# Mutating a nanobody against a host attachment protein

The target is a host attachment protein from Gammaproteobacteria, possibly a single domain of it: MPADCIIVADSARARFFLLRRPEYPELESGPDLMEWRDLVNPEAESHGAERWSEARAGANRGGNGGVHAYDDHRRSHLAMSEKRFARNIAQEAARLVREGGAREFVVVAQQRTLGLLREALGAVLDGQVRIRQLAKDLSRLEPRQIHAHLARERLVPRRRPPRGALH

The starting nanobody, numbered sequentially along its chain: QVQLQESGGGLVQPGGSLRLSCAASGFAFSIGQDRWYRQAPGEEREFVAFIISGLGWTNYADSVKGRFTISRDNGKNTLYLQMNSLKPEDTAVYFCVAQGPSGKDSWGQGTQVTVSS

A model of the two together, with the target as the first chain:
């Protein structure tokens, strides 16, 4: 079954796609994976700044309670940030169900992000919504490349040339 | 920054038609999700119609399905709601909602639609 919405995410952004079927398959290639929404984690810039600051301050040297406490606080803040972002993504998916009529989702992210998304989606979507998943980081790829990965995994139909063009 | 202004409301007899418009300023409508909601006095705001422009995805509340049509004219930067076969139950303030580039919803001020004999 084709998905109503495909979500490709990492900890910094989530990209929402749908498959647009050709109106005239004899004349047009398709389906096309079309991006229609981009959510950005508002805390993603602060993650980058924190990482740069940590790198300049040097490695954790051990034996310094202040350095260890700072690193633990930073890791806890980053984890909370990622969890909050997963909830925001899930809330947008829930709006698509309620108002868009979406019933089928494909969710694509590396394993850690995928776990957070699965938990957040499970908390807000009813059991009648079908969720399929792919544990890969495709967040930086172009839509045609993402489409190829999804088609190889049989999550979406492959893109086809116009039927009339194959005389 | 983003401002939406509805127009086209008014008084109409049952069975009549109205076309609501929602003009955007501060951004151009792009690929994104846009909606119409309505609110009758003393009731909660309710969903009316949904569109992702340019991609053929529309959806409607059951109460208006077959009577209302959502559309967008990108050249005029305007979202529309064509309302046909209007009923007294359609009496409400109608709001347009658009998502801007940051993903935040922007709401219009609303336009009154009154369906009455």
């Amino acid at each position: 079954m084709p998905a109503d919405c495909i979500i490709v995410a990492d900890s910094a952004r989530a990209r929402f796609f749908l498959l647009r079927r050709p109106e005239y398959p004899e004349l047009e290639s398709g389906p096309d994976l079309m991006e229609w929404r981009d959510l950005v984690n508002p805390e993603a810039e602060s993650h980058g700044a924190e990482r740069w600051s940590e790198a300049r301050a040097g490695a954790n040297r051990g034996g310094n309670g202040g350095v260890h406490a700072y690193d633990d606080h930073r890791r806890s803040h980053l984890a909370m940030s990622e969890k909050r972002f997963a909830r925001n993504i899930a809330q947008e998916a829930a709006r698509l169900v309620r108002e868009g009529g979406a019933r089928e989702f494909v969710v694509v992210a590396q394993q850690r992000t995928l776990g957070l998304l699965r938990e957040a989606l499970g908390a807000v979507l009813d059991g009648q919504v079908r969720i399929r998943q792919l544990a890969k980081d495709l967040s930086r790829l172009e839509p045609r490349q993402i489409h190829a990965h999804l088609a190889r995994e049989r999550l979406v139909p492959r893109r086809r040339p116009p039927r009339g063009a194959l005389h | 920054q983003v401002q939406l202004q509805e127009s086209g409301g008014g008084l109409v007899q049952p069975g009549g038609s109205l076309r609501l418009s929602c003009a955007a300023s501060g951004f151009a409508f792009s690929i994104g999700q846009d909606r119409w909601y309505r609110q009758a006095p003393g009731e909660e705001r309710e969903f009316v119609a949904f569109i992702i422009s340019g991609l053929g995805w529309t959806n409607y509340a059951d109460s208006v399905k077959g009577r209302f049509t959502i559309s967008r004219d990108n050249g005029k930067n305007t979202l529309y709601l064509q309302m046909n076969s209007l009923k007294p139950e359609d009496t409400a303030v109608y709001f347009c909602v658009a998502q801007g580039p940051s993903g935040k919803d922007s709401w219009g001020q609303g336009t009154q639609v009154t369906v009455s004999s």

All structures and effects described here come from computation, not from experiment.

## CDR2 and the neighboring loops

Trial 1 mutates binder Trp57 to Asn and Asn59 to Tyr, giving a large loss in predicted affinity. Trp57 originally rests against target Leu18, Trp36, Gly100 and Ala102, and both original residues hydrogen-bond to the target's backbone. The variant cannot be placed reliably, perhaps because Asn is too small and polar to cover that patch. The starting design remains the baseline.

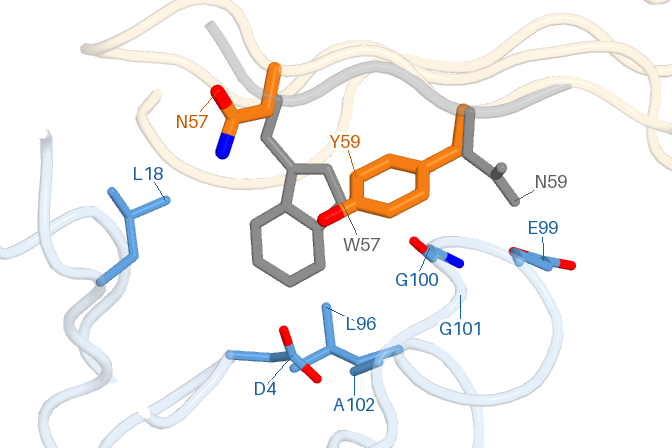
Trp57 to Asn and Asn59 to Tyr, overlaid on the earlier pose near target Leu18, Glu99 and Gly100, with old side chains gray, new ones orange and target residues blue. Here and below, any dashes link polar atoms that lie close in one sampled model; the text follows the consensus of the predictions, so the two can differ.

In trial 2, changing Gly32 to Thr and Asp105 to Tyr appears to impair modelled binding severely. Gly32 only grazes target Trp36, whereas Asp105 forms a salt bridge with target Arg95. Neutral Tyr cannot preserve that charge pair, though Thr could also disturb CDR1.

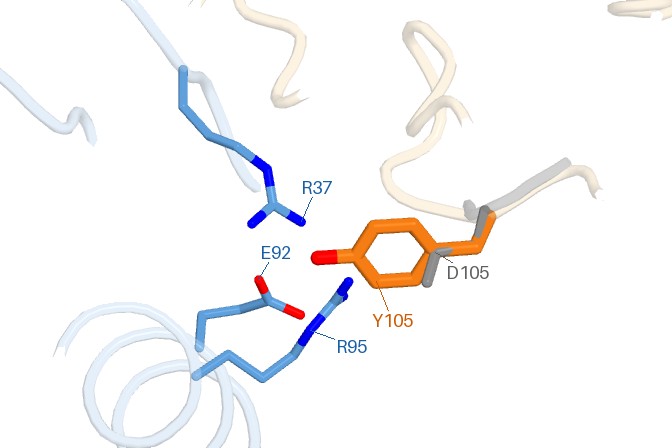
Asp105 to Tyr, overlaid near target Arg37, Glu92 and Arg95.

With Ile31 to Leu and Phe50 to Leu in trial 3, predicted association is strongly disfavored relative to the baseline. Ile31 touches target Trp36, and Phe50 lies against target Leu96, Glu99 and Gly100. Both replacements are hydrophobic, which suggests that shape matters too.

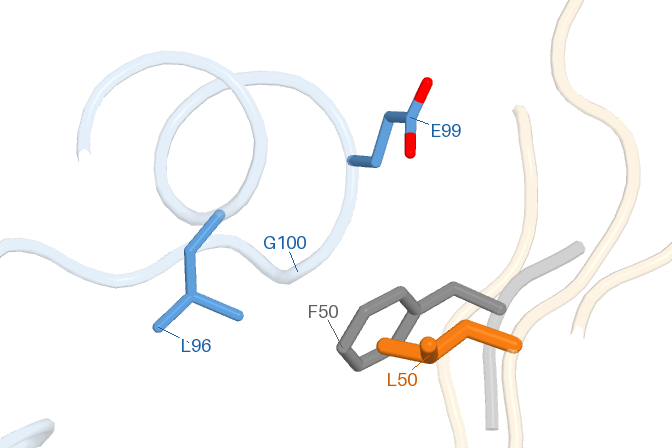
Phe50 to Leu beside target Leu96, Glu99 and Gly100.

After trial 4 changes Gln33 to Ala and Trp57 to Ile, the binder is expected to bind far more loosely. Both original side chains contact target Trp36, and shrinking them together may leave its ring poorly covered.

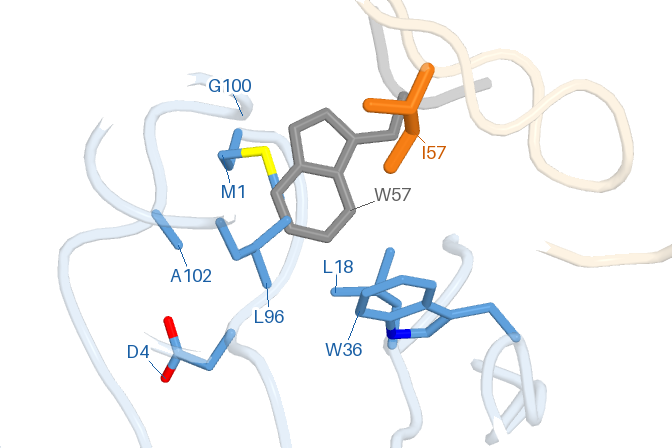
Trp57 to Ile near target Leu18, Trp36 and Gly100.

## The charges along the target helix

Trial 5, Arg35 to Lys with Asp105 to Leu, brings a steep drop in predicted affinity. In the baseline, binder Arg35 pairs with target Glu99, and binder Asp105 with target Arg95. Lys keeps the positive charge with a different geometry, while Leu cannot form a salt bridge at all. Either could contribute.

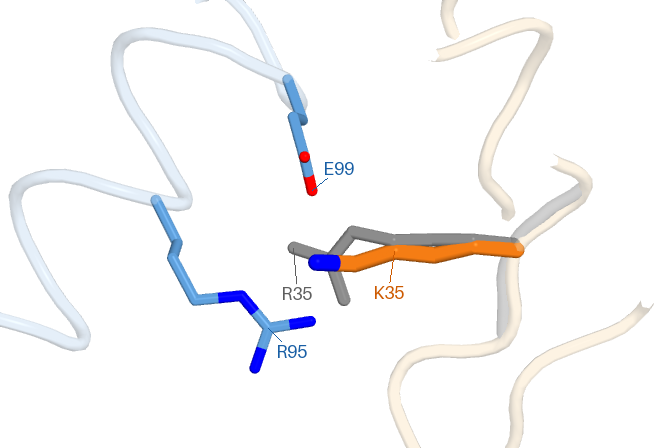
Arg35 to Lys, overlaid beside target Arg95 and Glu99.

In trial 6, mutating Phe50 to Arg and Asn59 to Ala appears to weaken modelled binding greatly. Arg puts a charge where an aromatic ring meets target Leu96, and Ala lacks the amide that probably supplies the hydrogen bond to the backbone of target Glu99.

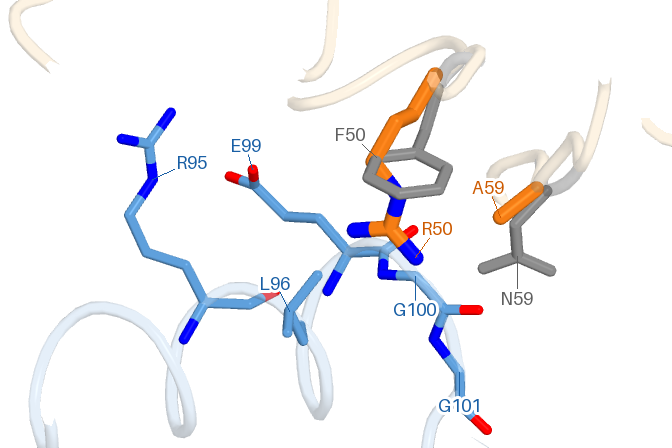
Phe50 to Arg and Asn59 to Ala, overlaid near target Leu96, Glu99 and Gly100.

For the trial 7 binder, carrying Arg35 to Asp and Asp105 to Tyr, computed association is much less favorable than the baseline's. Binder Arg35 sits near the like charge of target Arg95, so reversal might seem helpful. However, Asp could repel target Glu99, and the two mutations remove both original salt bridges.

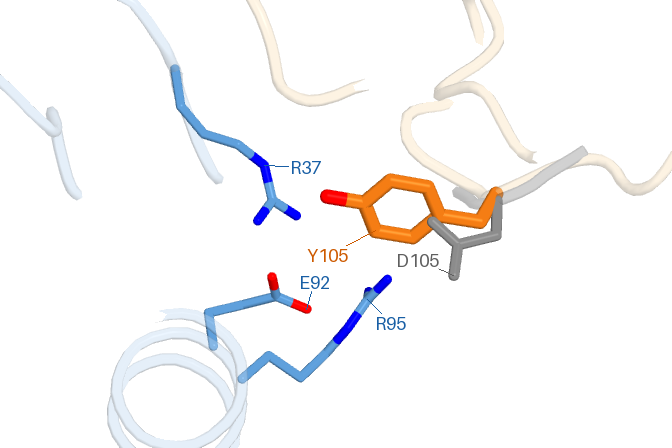
Asp105 to Tyr on the earlier pose, with target Arg37, Glu92 and Arg95.

After Ile31 to Glu and Arg35 to Asp in trial 8, the binder is predicted to hold much more weakly. Asp105 is retained this time, but the pairing with target Glu99 is again sacrificed, and an acid replaces a hydrophobic neighbor of target Trp36.

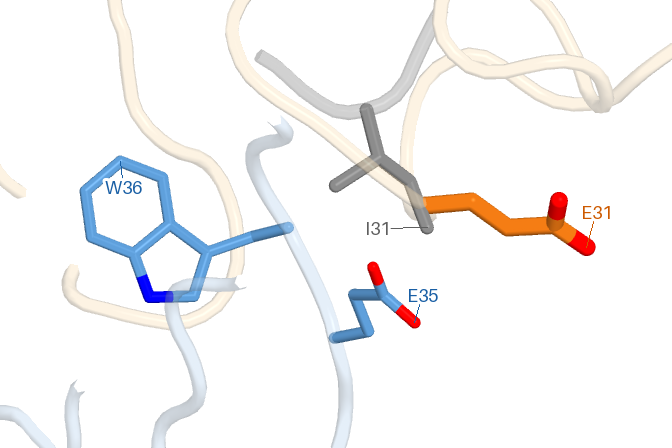
Ile31 to Glu beside target Glu35 and Trp36.

## The surface between the target's strands and helix

Trial 9 changes Leu55 to Val and Trp57 to Thr, and predicted affinity falls sharply. Leu55 lies against target Leu18, Met34 and Trp36, sharing part of that surface with binder Trp57. The shorter, branched replacements probably cannot reach across it.

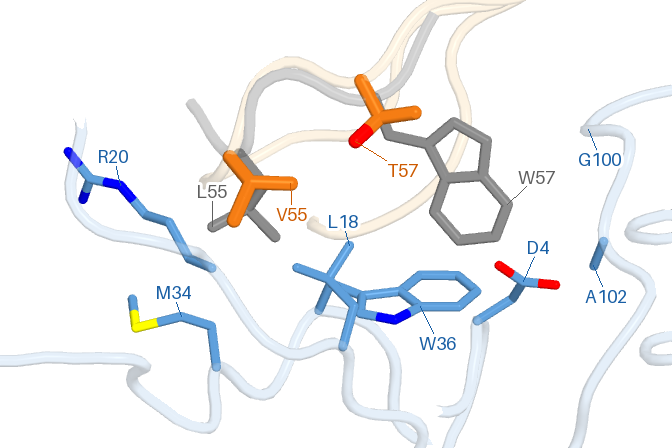
Leu55 to Val and Trp57 to Thr, overlaid near target Leu18, Met34 and Trp36.

In trial 10, combining Phe50 to Lys with Asn59 to Asp appears to damage modelled binding badly. Both original residues are neutral and fit against target Glu99 and Gly100. Burying charges there is probably costly, and Asp lacks the side-chain hydrogen-bond donor of Asn.

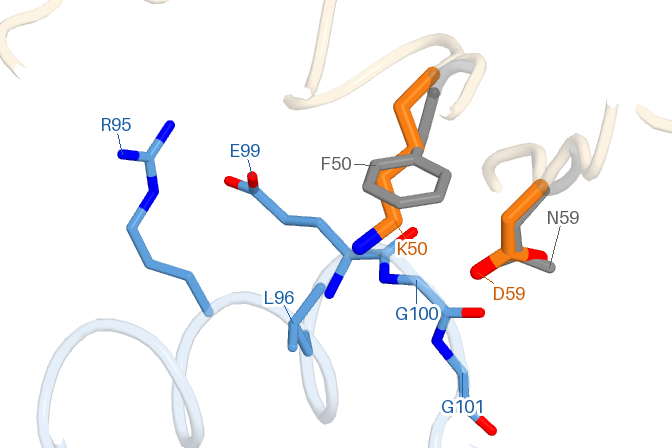
Phe50 to Lys and Asn59 to Asp, overlaid near target Leu96, Glu99 and Gly100.

With Ile52 to Gly and Asn59 to Asp in trial 11, predicted association is heavily disfavored. Gly removes a side chain that touches target Trp36 and may loosen CDR2, while Asp again brings a negative charge toward target Glu99.

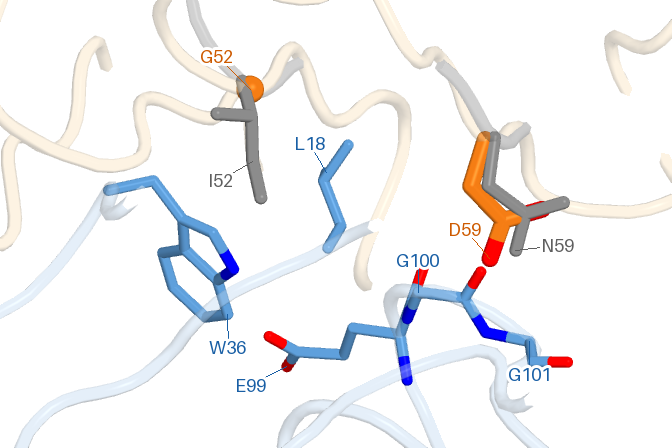
Ile52 to Gly and Asn59 to Asp, overlaid near target Trp36 and Glu99.

## Around target Trp36 and Arg37

After trial 12 changes Phe50 to Tyr and Gly103 to Leu, much looser binding is expected. Tyr adds a hydroxyl to the ring lying on the target helix. The backbone of binder Gly103 hydrogen-bonds to target Arg37, and Leu may disfavor the loop shape that allows this.

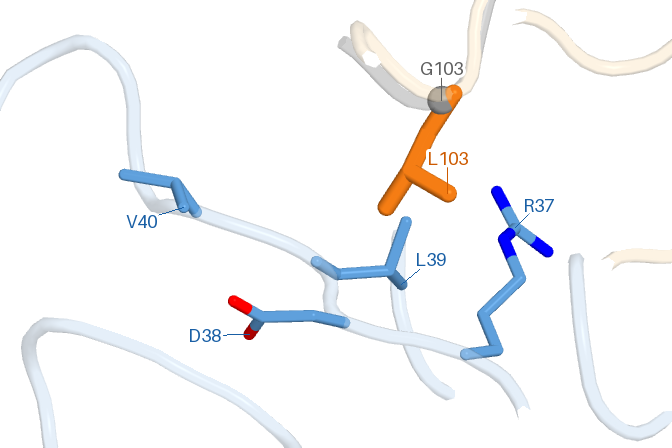
Gly103 to Leu, overlaid near target Arg37, Asp38 and Leu39.

Trial 13, Gln99 to Asp with Gly100 to Thr, gives a gain in predicted affinity. Binder Gln99 simply rests against target Arg37, whereas Asp99 forms a salt bridge with it. Binder position 100 makes no consistent contact before or after. The new charge pair is a plausible cause, although Thr could help by stiffening CDR3. Both mutations enter the baseline.

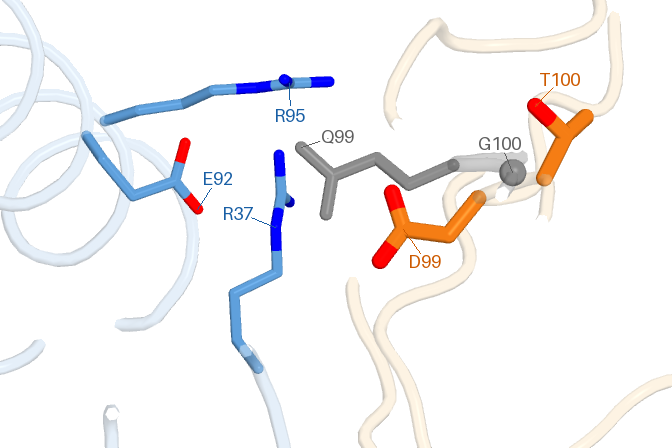
Gln99 to Asp and Gly100 to Thr near target Arg37, Glu92 and Arg95.

In trial 14, mutating Ile52 to Tyr and Trp57 to Val appears to impair modelled binding drastically relative to the new baseline. Tyr adds bulk beside target Trp36, while Val gives up the broad ring that meets target Gly100. Every replacement of binder Trp57 has accompanied a large loss, though always alongside another mutation.

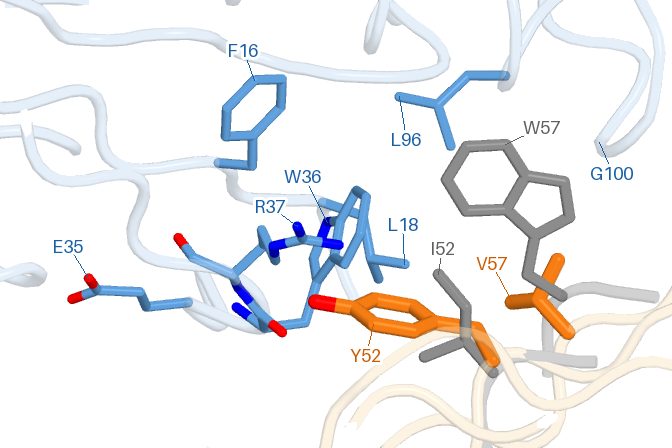
Ile52 to Tyr and Trp57 to Val, overlaid near target Leu18, Trp36 and Gly100.

For the trial 15 binder, with Ile52 to Pro and Asn59 to Arg, computed association is far less favorable than the baseline's. Pro may distort CDR2 where it meets target Trp36, and Arg may be too long to reproduce the hydrogen bond to the backbone of target Glu99.

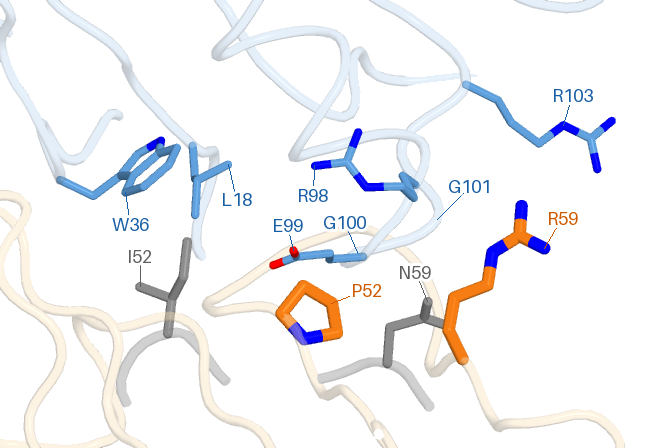
Ile52 to Pro and Asn59 to Arg near target Trp36 and Glu99.

After Gly32 to Glu and Arg35 to Gly in trial 16, the binder is predicted to bind much more loosely. Baseline Arg35 leans on target Arg95 and Glu99 and forms a salt bridge with the latter, all of which requires a side chain. Glu also adds bulk and charge where Gly32 only brushes target Trp36.

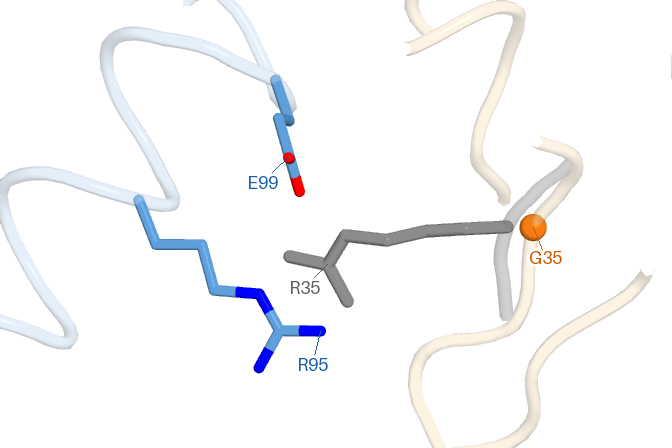
Arg35 to Gly, overlaid beside target Arg95 and Glu99.

Trial 17 changes Phe50 to Leu and Ile52 to Phe, producing a large loss in predicted affinity. One ring leaves the target helix, and another arrives at a position facing target Trp36. Leu50 also appears in trial 3, which casts suspicion on it without isolating its effect.

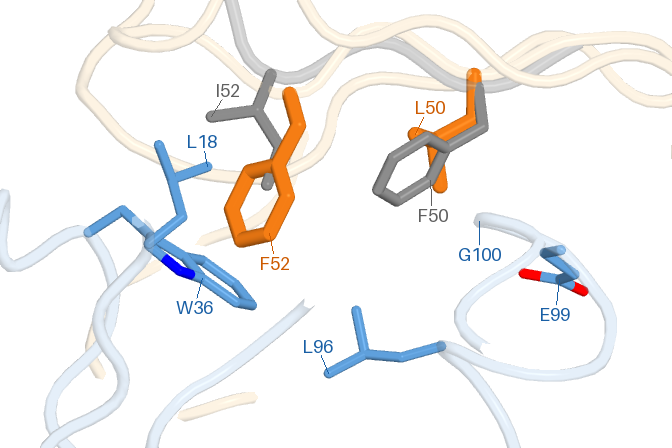
Phe50 to Leu and Ile52 to Phe, overlaid near target Leu18, Trp36 and Leu96.

In trial 18, combining Ile52 to Phe with Pro101 to Arg appears to improve modelled binding. Phe52 keeps the contact with target Trp36 and extends to target Leu18. Pro101 has no consistent partner, but Arg101 lies along target Glu35 and Arg37, forms a salt bridge with that Glu35 and makes a backbone-to-backbone hydrogen bond with target Asp38.

Elsewhere, binder Tyr37 gains a hydrogen bond to target Arg95, and binder Thr100 a backbone hydrogen bond to target Arg37. Binder Ile31 loses touch with target Trp36, as does Leu55 with target Met34, and binder Gln33 loses a hydrogen bond to target Glu92. Neither mutation can take sole credit, but the tolerance of Phe52 here points further to Leu50 as the problem in trial 17. Both mutations are kept.

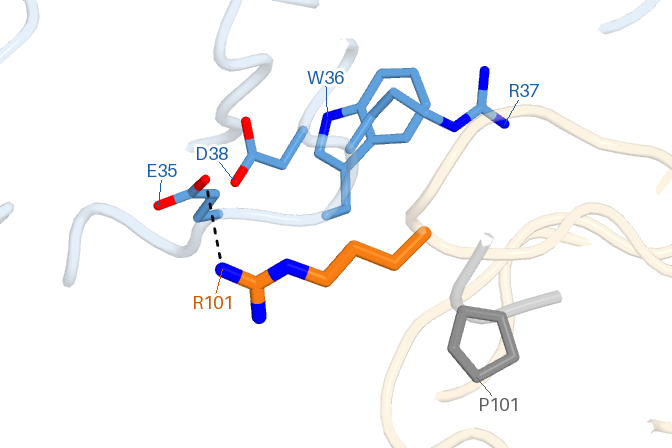
Pro101 to Arg near target Glu35, Arg37 and Asp38, with the old binder laid onto the new pose.

## The whole interface

The best design carries Ile52 to Phe, Gln99 to Asp, Gly100 to Thr and Pro101 to Arg. It is predicted to bind far better than the start, with moderate confidence in the modelled interface.

Its sequence: QVQLQESGGGLVQPGGSLRLSCAASGFAFSIGQDRWYRQAPGEEREFVAFIFSGLGWTNYADSVKGRFTISRDNGKNTLYLQMNSLKPEDTAVYFCVADTRSGKDSWGQGTQVTVSS

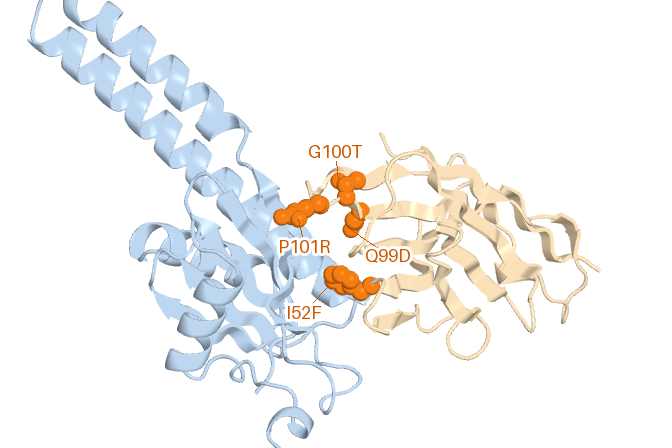
The final complex, with the target pale blue, the binder pale orange and side chains that differ from the start as orange spheres.

The predictions favor large hydrophobic side chains in CDR2: binder Phe50 and Trp57 over target Leu96 and Gly100, Phe52 against target Leu18 and Trp36, and Leu55 beside target Leu18. Nearby, the neutral amide of binder Asn59 suits the backbone of target Glu99.

Around this patch they favor complementary charges. Binder Arg35 and Arg101 meet target Glu99 and Glu35, respectively, while binder Asp99 and Asp105 meet target Arg37 and Arg95. Both improvements add a CDR3 salt bridge while preserving the existing ones.

The predictions argue against shrinking the CDR2 hydrophobic residues, placing charges at binder positions 50 or 59, and replacing binder Arg35 or Asp105. These cautions are inferences, because every losing variant carries two mutations and none yields a dependable bound structure that shows the cause.